# Substitutions in an antibody Fv against a single-strand DNA-binding protein

The target is a single-strand DNA-binding protein from Micrococcales: MSAPAPAEAPPDLNEVRLVGRVSGEPAERVLPSGDPIVTLRVVVRRKASTARRNAAPVDTIDVACFSATTRRRAAALTADTVVEVEGSLRRRFFRTAQGAASRYEVEAASVRRVKG

The starting Fv, with VH and VL each numbered sequentially: VH: QVQLVQSGAEVKKPGASVKVSCKAFGYTFTFTAMHWVRQAPGQGLEWVGWIIIETGNTNYAQKFQGRVTMTRDTSISTAYMELSRLRSDDTAVYYCARISAVYPNSGIWGQGTMVTVSS VL: DIQMTQSPSSVSASVGDRVTIACRASESVYSFLNWYQQRPGKAPQLLIYAADNLESGVPSRFSGSGSGTDFTLTINSLQPEDFATYYCQQLGALPLTFGGGTKLEIK

Here is the predicted structure of the unmutated complex.
């Protein structure tokens, strides 16, 4: 019995693009490793065709910025600013009073204001 | 390119202080924290602490709290570690290092500074 | 403090061998774990960051795996330059801590 030929696997893909409004103020945080991050929340409206009629019409998406460029851009944003975020989806784990927890966030590769 | 260059070896008597410098080249100094790690002769690696270059905020391992001070001068891309009230068991090579748990380009270590504490 | 237990403390192997080094954390550090190589008289060098990401310029014979409390560094087809001491470091909780090291010696 011969070994099977290697199958060609599709390349992994993890890409996110959001356009929405900043909710609240950006926050500076430092991981235990000493890695600085800036976090913000981006409110994105749901399209009418995908929203349940009695559900909230928006999603509030957590965004984390690690690079000097994205941290600086994010830190300069204020509430209700319209932004475009490109990045990848990450699951982040943390400890709470109730034990281990996790959440998904977008790790930003770019953050920019949208004109208009 | 990217490198960390440390000050030269030091010989100190017990009770003295030592200040080691670490100059960064080839990257944006304020991007990440600077870590200090030491290694006594024939022993493993021991984390001393870190300094957040952008803010100056520090975190030190408990055994060094009260004896270590980490600072930086962003105008010359240099980090410093000062250890006071030296004891013979502080004899070690002291490294500065750029370390990250998240992104590549971490793992840049200085060449090490031997600090010998003897009477 | 999170204690990092590294095993074995030393291993003898021959060029071409496959070697596996383990690192166990006393509590979860998630994926915040780095692996380093240190040759005698030299500074450590990063091999693996965030448990399983190969650092740029590191040969592909090195790989990392694990999450939570149990982590493994694997070296496939040992080369003469791989005879060194290897350390893990957890970066999930302060204070940051290293494993005790694994000395890899030529047989």
């Amino acid at each position: 019995m011969s070994a099977p030929a290697p199958a060609e696997a599709p390349p992994d893909l993890n890409e996110v693009r959001l356009v929405g409004r900043v909710s609240g103020e950006p926050a500076e945080r430092v991981l235990p490793s000493g890695d600085p991050i800036v976090t913000l929340r981006v409110v994105v409206r749901r399209k009418a065709s995908t929203a349940r009629r009695n559900a909230a019409p928006v999603d509030t998406i957590d965004v984390a910025c690690f690079s000097a460029t994205t941290r600086r851009r994010a830190a300069a944003l204020t509430a209700d600013t319209v932004v475009e975020v490109e990045g990848s989806l990450r699951r982040r784990f943390f400890r709470t009073a109730q034990g281990a927890a996790s959440r998904y966030e977008v790790e930003a590769a770019s953050v920019r204001r949208v004109k208009g | 390119q990217v490198q960390l260059v440390q000050s030269g070896a030091e010989v100190k008597k017990p009770g003295a202080s030592v200040k080691v410098s670490c100059k960064a080249f080839g990257y944006t100094f304020t991007f990440t924290a600077m870590h200090w790690v030491r290694q006594a002769p024939g022993q493993g690696l021991e984390w001393v602490g870190w300094i957040i270059i952008e803010t100056g905020n520090t975190n030190y391992a408990q055994k060094f709290q009260g004896r270590v001070t980490m600072t930086r001068d962003t105008s010359i891309s240099t980090a410093y570690m000062e250890l006071s009230r030296l004891r013979s068991d502080d004899t070690a090579v002291y490294y500065c290092a750029r370390i990250s748990a998240v992104y590549p380009n971490s793992g840049i270590w200085g060449q090490g500074t031997m600090v010998t504490v003897s009477s | 403090d999170i204690q990092m237990t590294q095993s074995p403390s030393s291993v003898s192997a021959s060029v071409g061998d496959r070697v596996t080094i383990a690192c166990r954390a006393s509590e979860s550090v998630y994926s915040f774990l780095n692996w380093y190589q240190q040759r005698p008289g030299k500074a450590p060098q990063l091999l693996i960051y965030a448990a399983d990401n190969l650092e740029s310029g590191v040969p592909s014979r090195f790989s990392g795996s694990g999450s939570g409390t149990d982590f493994t560094l694997t070296i496939n087809s040992l080369q003469p330059e791989d005879f060194a001491t290897y350390y893990c470091q957890q970066l999930g909780a302060l204070p940051l801590t290293f494993g005790g090291g694994t000395k890899l010696e030529i047989k």

All structures and binding outcomes here are predictions, and experiments might show something different.

## VL L94P

VL Leu94, in CDR-L3, rests against target Pro32. Would proline improve, impair or maintain binding? It is predicted to maintain it, so the starting Fv remains the working design. Proline meets the same residue, suggesting that either nonpolar side chain will serve.

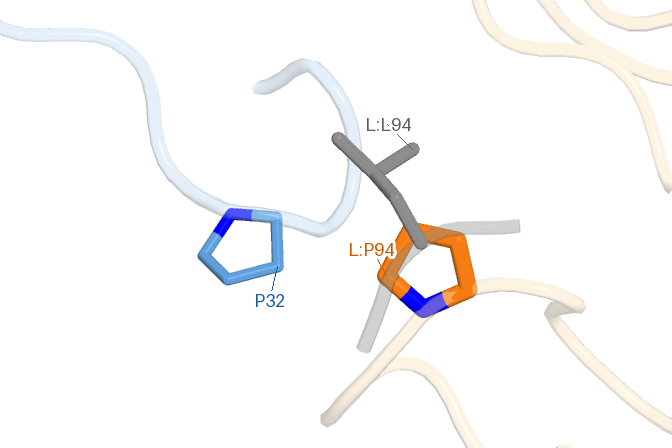
VL L94P beside target Pro32, with the old side chain gray, the new one orange and the target blue. These views use one predicted model apiece and draw its polar contacts as dashes; the text goes by what most predictions agree on, which may be fewer bonds.

## VL L96A

VL Leu96 lies against target Ser33. Does trimming it to alanine leave binding unchanged? Yes, the prediction is about the same, and leucine stays. Alanine makes no lasting contact, so the lost packing probably contributes little.

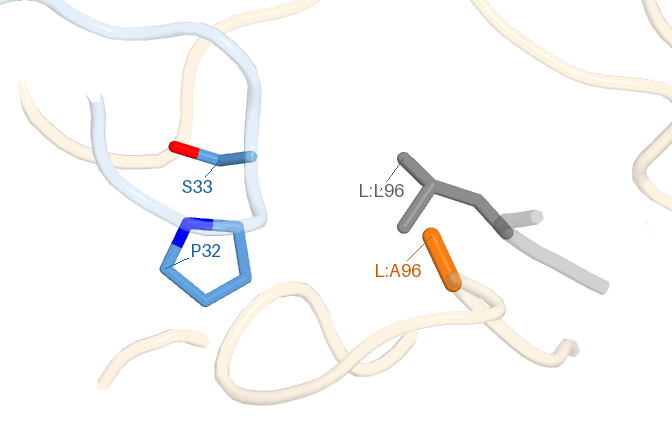
VL L96A with target Pro32 and Ser33.

## VH F31D

VH Phe31, in CDR-H1, touches target Ser67 and Ala68 and makes a backbone hydrogen bond to Arg71. True or false: aspartate would outperform it? True, predicted binding improves, and this mutant becomes the working design. Aspartate keeps only the Ala68 contact in this model, but its negative charge plausibly suits the target helix carrying Arg71 and Arg72.

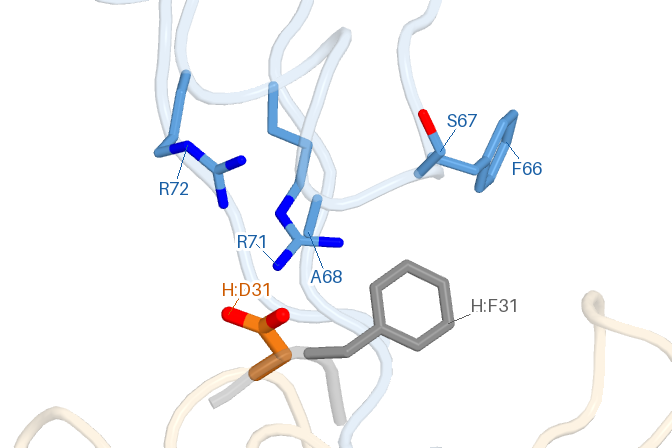
VH F31D with target Ser67, Ala68, Arg71 and Arg72.

## VH W50S

VH Trp50, in CDR-H2, hydrogen-bonds to the backbone of target Pro32 and covers Gly34. Is there any penalty for serine? Yes, a large predicted one, and tryptophan stays. The mutant cannot be placed reliably on the target. Serine is probably too short to replace either the indole's broad surface or its hydrogen bond.

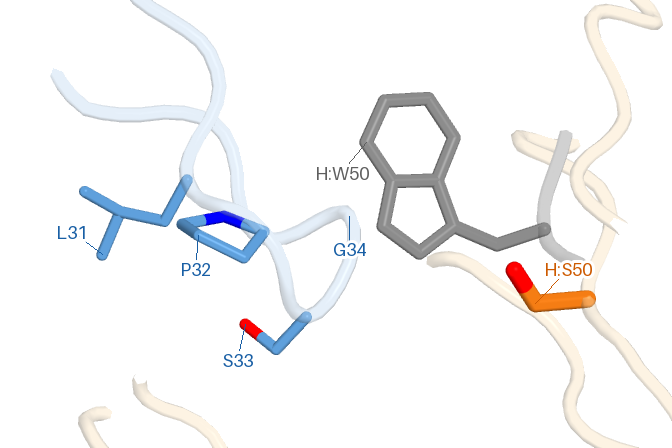
VH W50S with target Leu31 through Gly34.

## VL S28D/A93L

VL Ser28 grazes target Arg95, and VL Ala93 grazes target Pro32. Would aspartate and leucine strengthen, weaken or preserve binding? They are expected to preserve it and are not adopted. Aspartate just reaches target Phe93, while leucine brushes Pro32 and Arg95, contacts perhaps too marginal to matter.

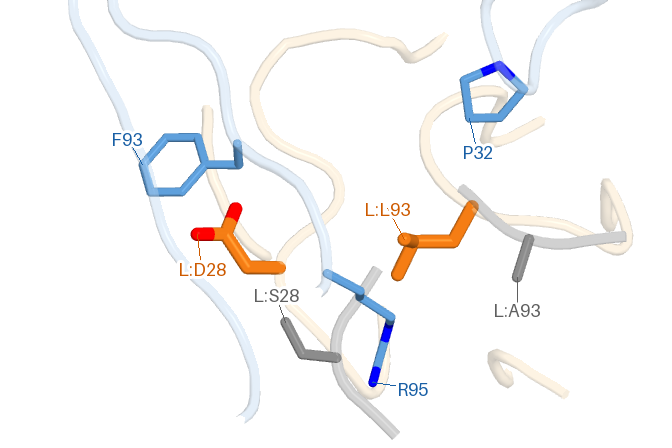
VL S28D/A93L with target Pro32, Phe93 and Arg95.

## VL F32Y

VL Phe32, in CDR-L1, has no consistent contact with the target. Does adding a hydroxyl leave binding unchanged? No, computed binding goes up, and tyrosine joins the working design. It lightly touches target Arg92 and Phe93. The hydroxyl may suit this partly polar edge, though such faint contacts hardly explain the gain.

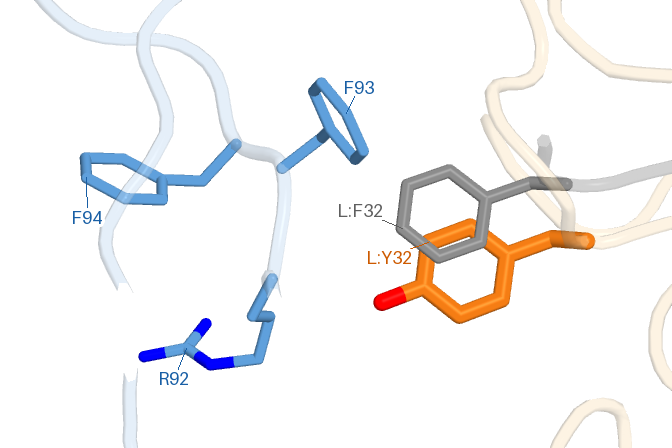
VL F32Y with target Arg92, Phe93 and Phe94.

## VH N57E

VH Asn57, in CDR-H2, has no regular partner on the target. Is it true that a glutamate mutant would beat the working design? No, the two are predicted to tie, and asparagine remains. Glutamate only skims target Val30, which offers its charge nothing to pair with.

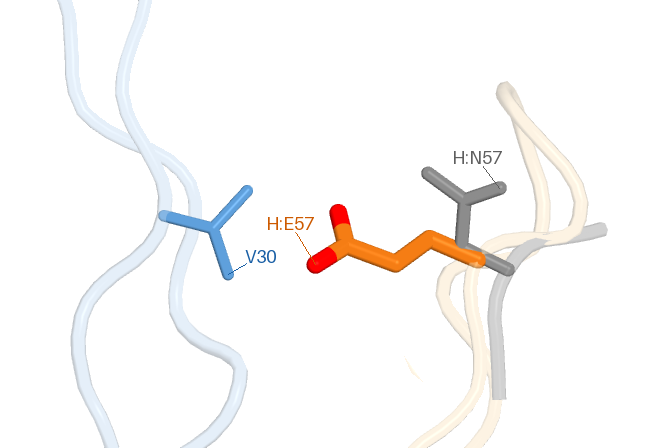
VH N57E with target Val30.

## VH D31W

VH Asp31 now touches target Ala68 and makes a backbone hydrogen bond to Arg71. Does tryptophan carry a binding cost? Yes, the model predicts one, so aspartate stays. Tryptophan keeps both contacts, which points to the lost charge as the likely cause. Aspartate has now outranked two aromatic residues beside these arginines.

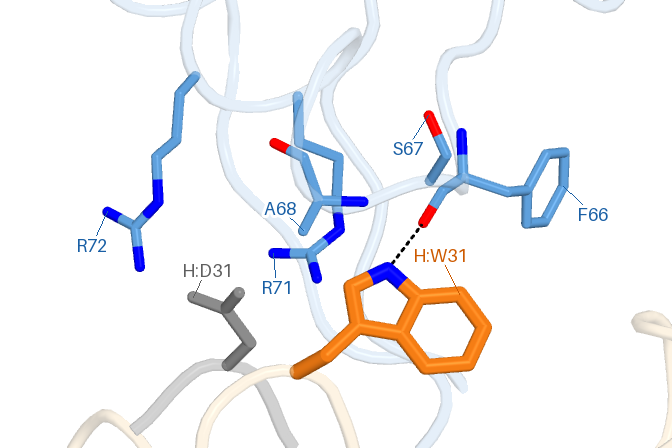
VH D31W with target Ala68, Arg71 and Arg72.

## VH V102D / VL L94M

VH Val102, in CDR-H3, presses against target Asp35 and Phe66, while VL Leu94 meets target Pro32. Would aspartate and methionine, respectively, improve, impair or maintain binding? They are predicted to impair it severely, and both are dropped.

The Phe66 and Pro32 contacts persist, VH His35 gains packing against target Ser33, and VL Tyr32 bonds to the target's Phe93 backbone. However, target Asp35 loses its contacts with VH positions 101 and 102, VH Ile52 leaves target Gly34, and VL Leu91 leaves target Ser33. Repulsion between the new aspartate and Asp35 is a likely cause, though neither substitution is tested alone.

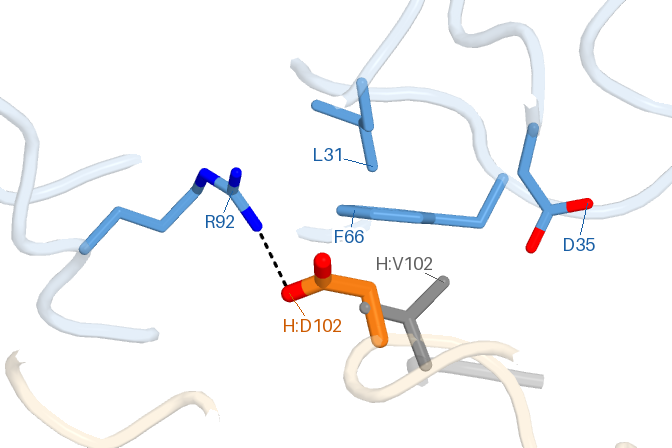
VH V102D with target Leu31, Asp35, Phe66 and Arg92.

## VH T32Y/Y103L

VH Thr32 makes no stable target contact, and VH Tyr103 leans on target Ser67. Is binding the same with tyrosine at 32 and leucine at 103? No, predicted binding rises, and both are carried forward. Leucine settles against target Phe66, a reasonable hydrophobic match. VH Tyr32 finds no steady partner but could shape its loop, so the credit belongs to the pair.

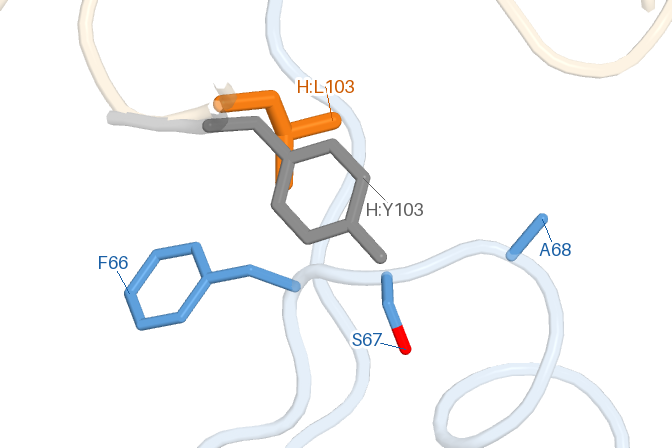
VH Y103L with target Phe66, Ser67 and Ala68.

## VH S100N / VL L91N

VH Ser100 hydrogen-bonds to target Asp35, and VL Leu91 sits against target Ser33. True or false: asparagine at both would outperform the working design? False, the mutant is predicted to underperform and is set aside.

Both contacts survive, and VL Tyr32 gains a bond to the target's Phe93 backbone. VH Asn100 also presses on target Asp35, while VH Val102 loses touch with it. Crowding there may be responsible, as may the added polarity at VL position 91.

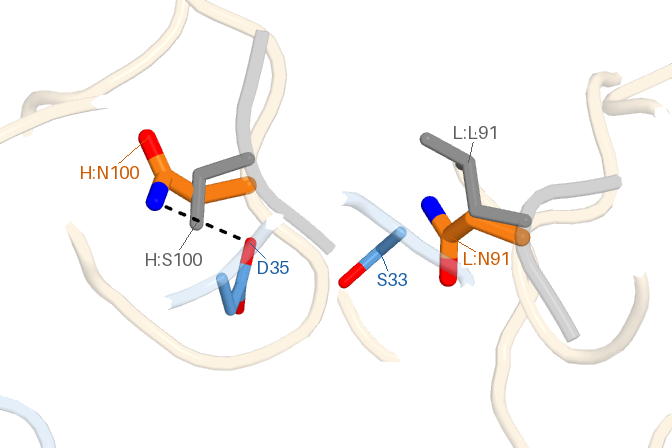
VH S100N / VL L91N with target Ser33 and Asp35.

## VH A101K

VH Ala101 hydrogen-bonds through its backbone to target Asp35. Any penalty from lysine? Yes, modelled binding weakens, and alanine stays. Lysine keeps the bond and reaches target Ser33 but forms no salt bridge. VL Tyr32 gains packing and a hydrogen bond at target Phe93, yet VH Val102 again leaves target Asp35. The long side chain may disturb the fit of CDR-H3.

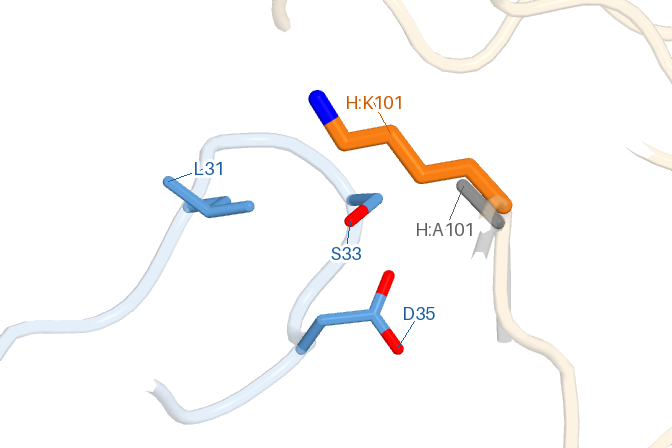
VH A101K with target Leu31, Ser33 and Asp35.

## VH V102I

VH Val102 contacts target Asp35 and Phe66. Would isoleucine raise, lower or maintain affinity? It is expected to maintain it, so valine is retained. Isoleucine holds both contacts and adds target Leu31. The site apparently has room for another carbon without rewarding it.

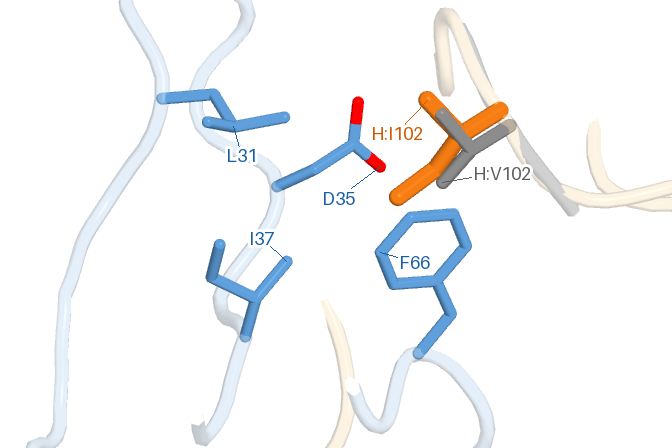
VH V102I with target Leu31, Asp35, Ile37 and Phe66.

## VL E27T/Y32W

VL Glu27 forms a salt bridge with target Arg95, and VL Tyr32 brushes target Arg92 and Phe93. Do threonine and tryptophan leave binding unchanged? No, computed binding falls, and neither is kept. Threonine loses contact, tryptophan lies against target Leu31, and VH Asp31 loses its backbone bond to target Arg71. The missing salt bridge, the larger ring or both could be responsible.

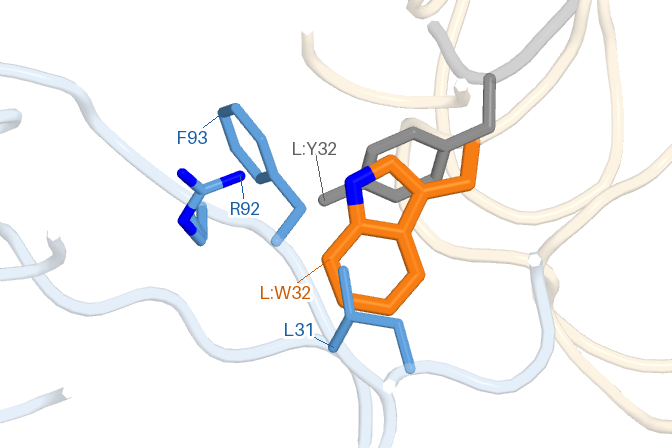
VL Y32W with target Leu31, Arg92 and Phe93.

## VH I52V

VH Ile52 spans target Val30 and Gly34. Is it true that valine would do better? No, the prediction is roughly a tie, and isoleucine stays. Valine touches only Val30, suggesting that this position's contact with Gly34 is dispensable.

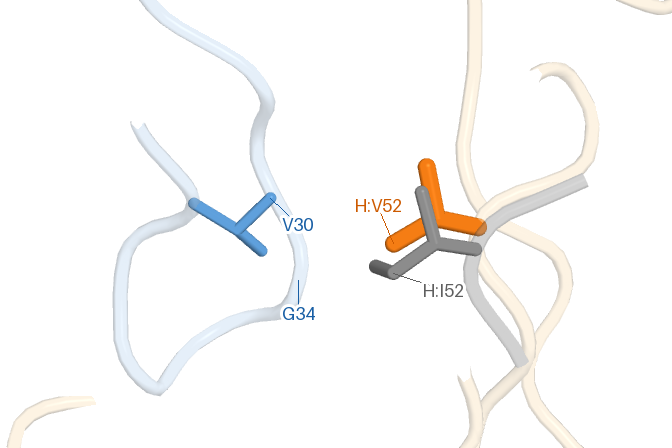
VH I52V with target Val30 and Gly34.

## VH D31Q/L103M

In the working design, VH Asp31 meets target Ala68 and Arg71 and also forms a salt bridge with Arg72. VH Leu103 touches target Phe66. Is there a price for glutamine and methionine? Yes, predicted binding drops, and the pair is discarded.

Methionine keeps Phe66 and adds target Ser67, while glutamine loses only the salt bridge. That fits the apparent preference for negative charge at VH position 31, although methionine may share the blame.

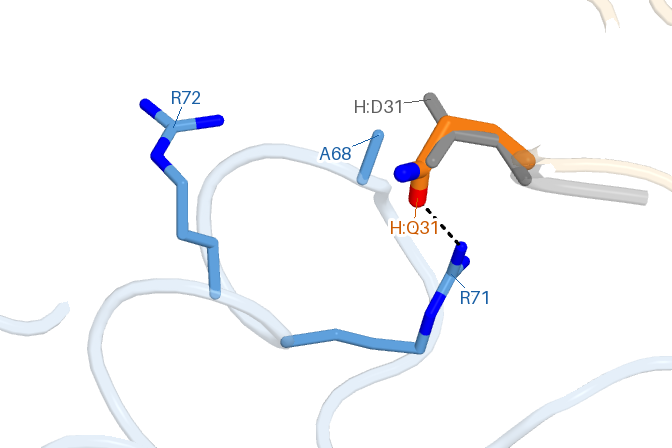
VH D31Q with target Ala68, Arg71 and Arg72.

## VH I99D

VH Ile99, in CDR-H3, only just reaches target Ser33 and Asp35. Would aspartate improve, impair or maintain binding? It is predicted to impair it greatly, and isoleucine remains. No dependable bound arrangement emerges. The carboxylate may repel target Asp35, or the loop may need isoleucine for internal support.

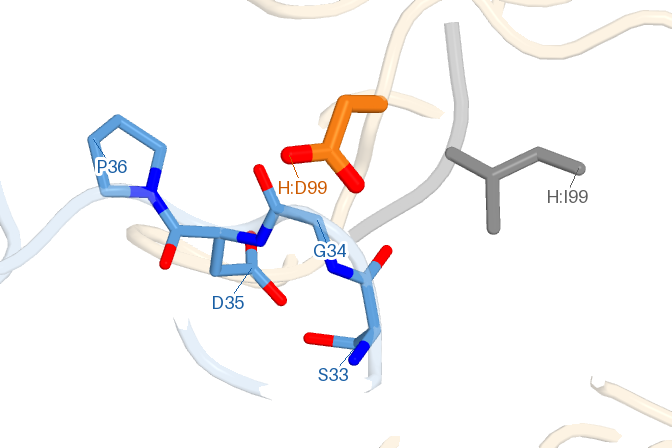
VH I99D laid onto the working design's pose, with target Ser33 through Pro36.

## The design with VH F31D/T32Y/Y103L and VL F32Y

The best design overall carries these four substitutions and is predicted to bind far better than the start, with moderate confidence in its modelled interface.

Its sequence is: VH: QVQLVQSGAEVKKPGASVKVSCKAFGYTFTDYAMHWVRQAPGQGLEWVGWIIIETGNTNYAQKFQGRVTMTRDTSISTAYMELSRLRSDDTAVYYCARISAVLPNSGIWGQGTMVTVSS VL: DIQMTQSPSSVSASVGDRVTIACRASESVYSYLNWYQQRPGKAPQLLIYAADNLESGVPSRFSGSGSGTDFTLTINSLQPEDFATYYCQQLGALPLTFGGGTKLEIK

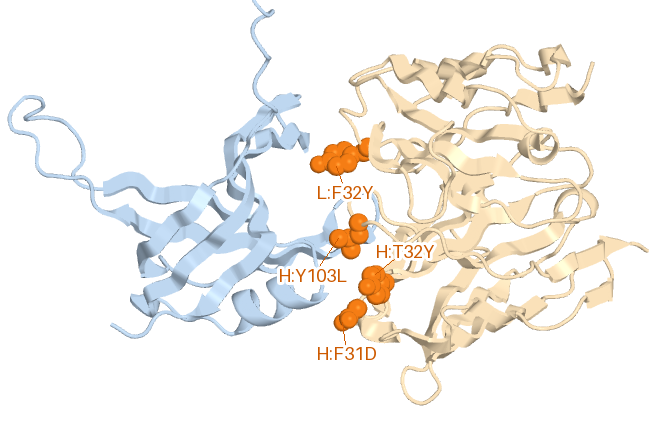
The whole final complex, with the target pale blue, the binder pale orange and side chains that differ from the start as orange spheres.

What, then, does this target want from a binder? The predictions favor a close fit around its stretch from Val30 to Asp35. VH Trp50 supplies a broad ring and, like VH His35, a hydrogen bond to the target backbone. Near target Asp35, they favor small residues at VH 100 and 101 and branched nonpolar ones at VH 99 and 102.

Farther out, they favor VH Asp31 beside target Arg71 and Arg72, VL Tyr32 near target Arg92 and Phe93, and VH Leu103 against target Phe66, tested together with VH Tyr32. VL Glu27 may be worth keeping opposite target Arg95, while VH 52 and 57 and VL 28, 93, 94 and 96 tolerate some change.

The changes to avoid, on these predictions, are shrinking VH Trp50, removing the charge at VH 31, and bringing acidic or bulky side chains into CDR-H3 beside target Asp35.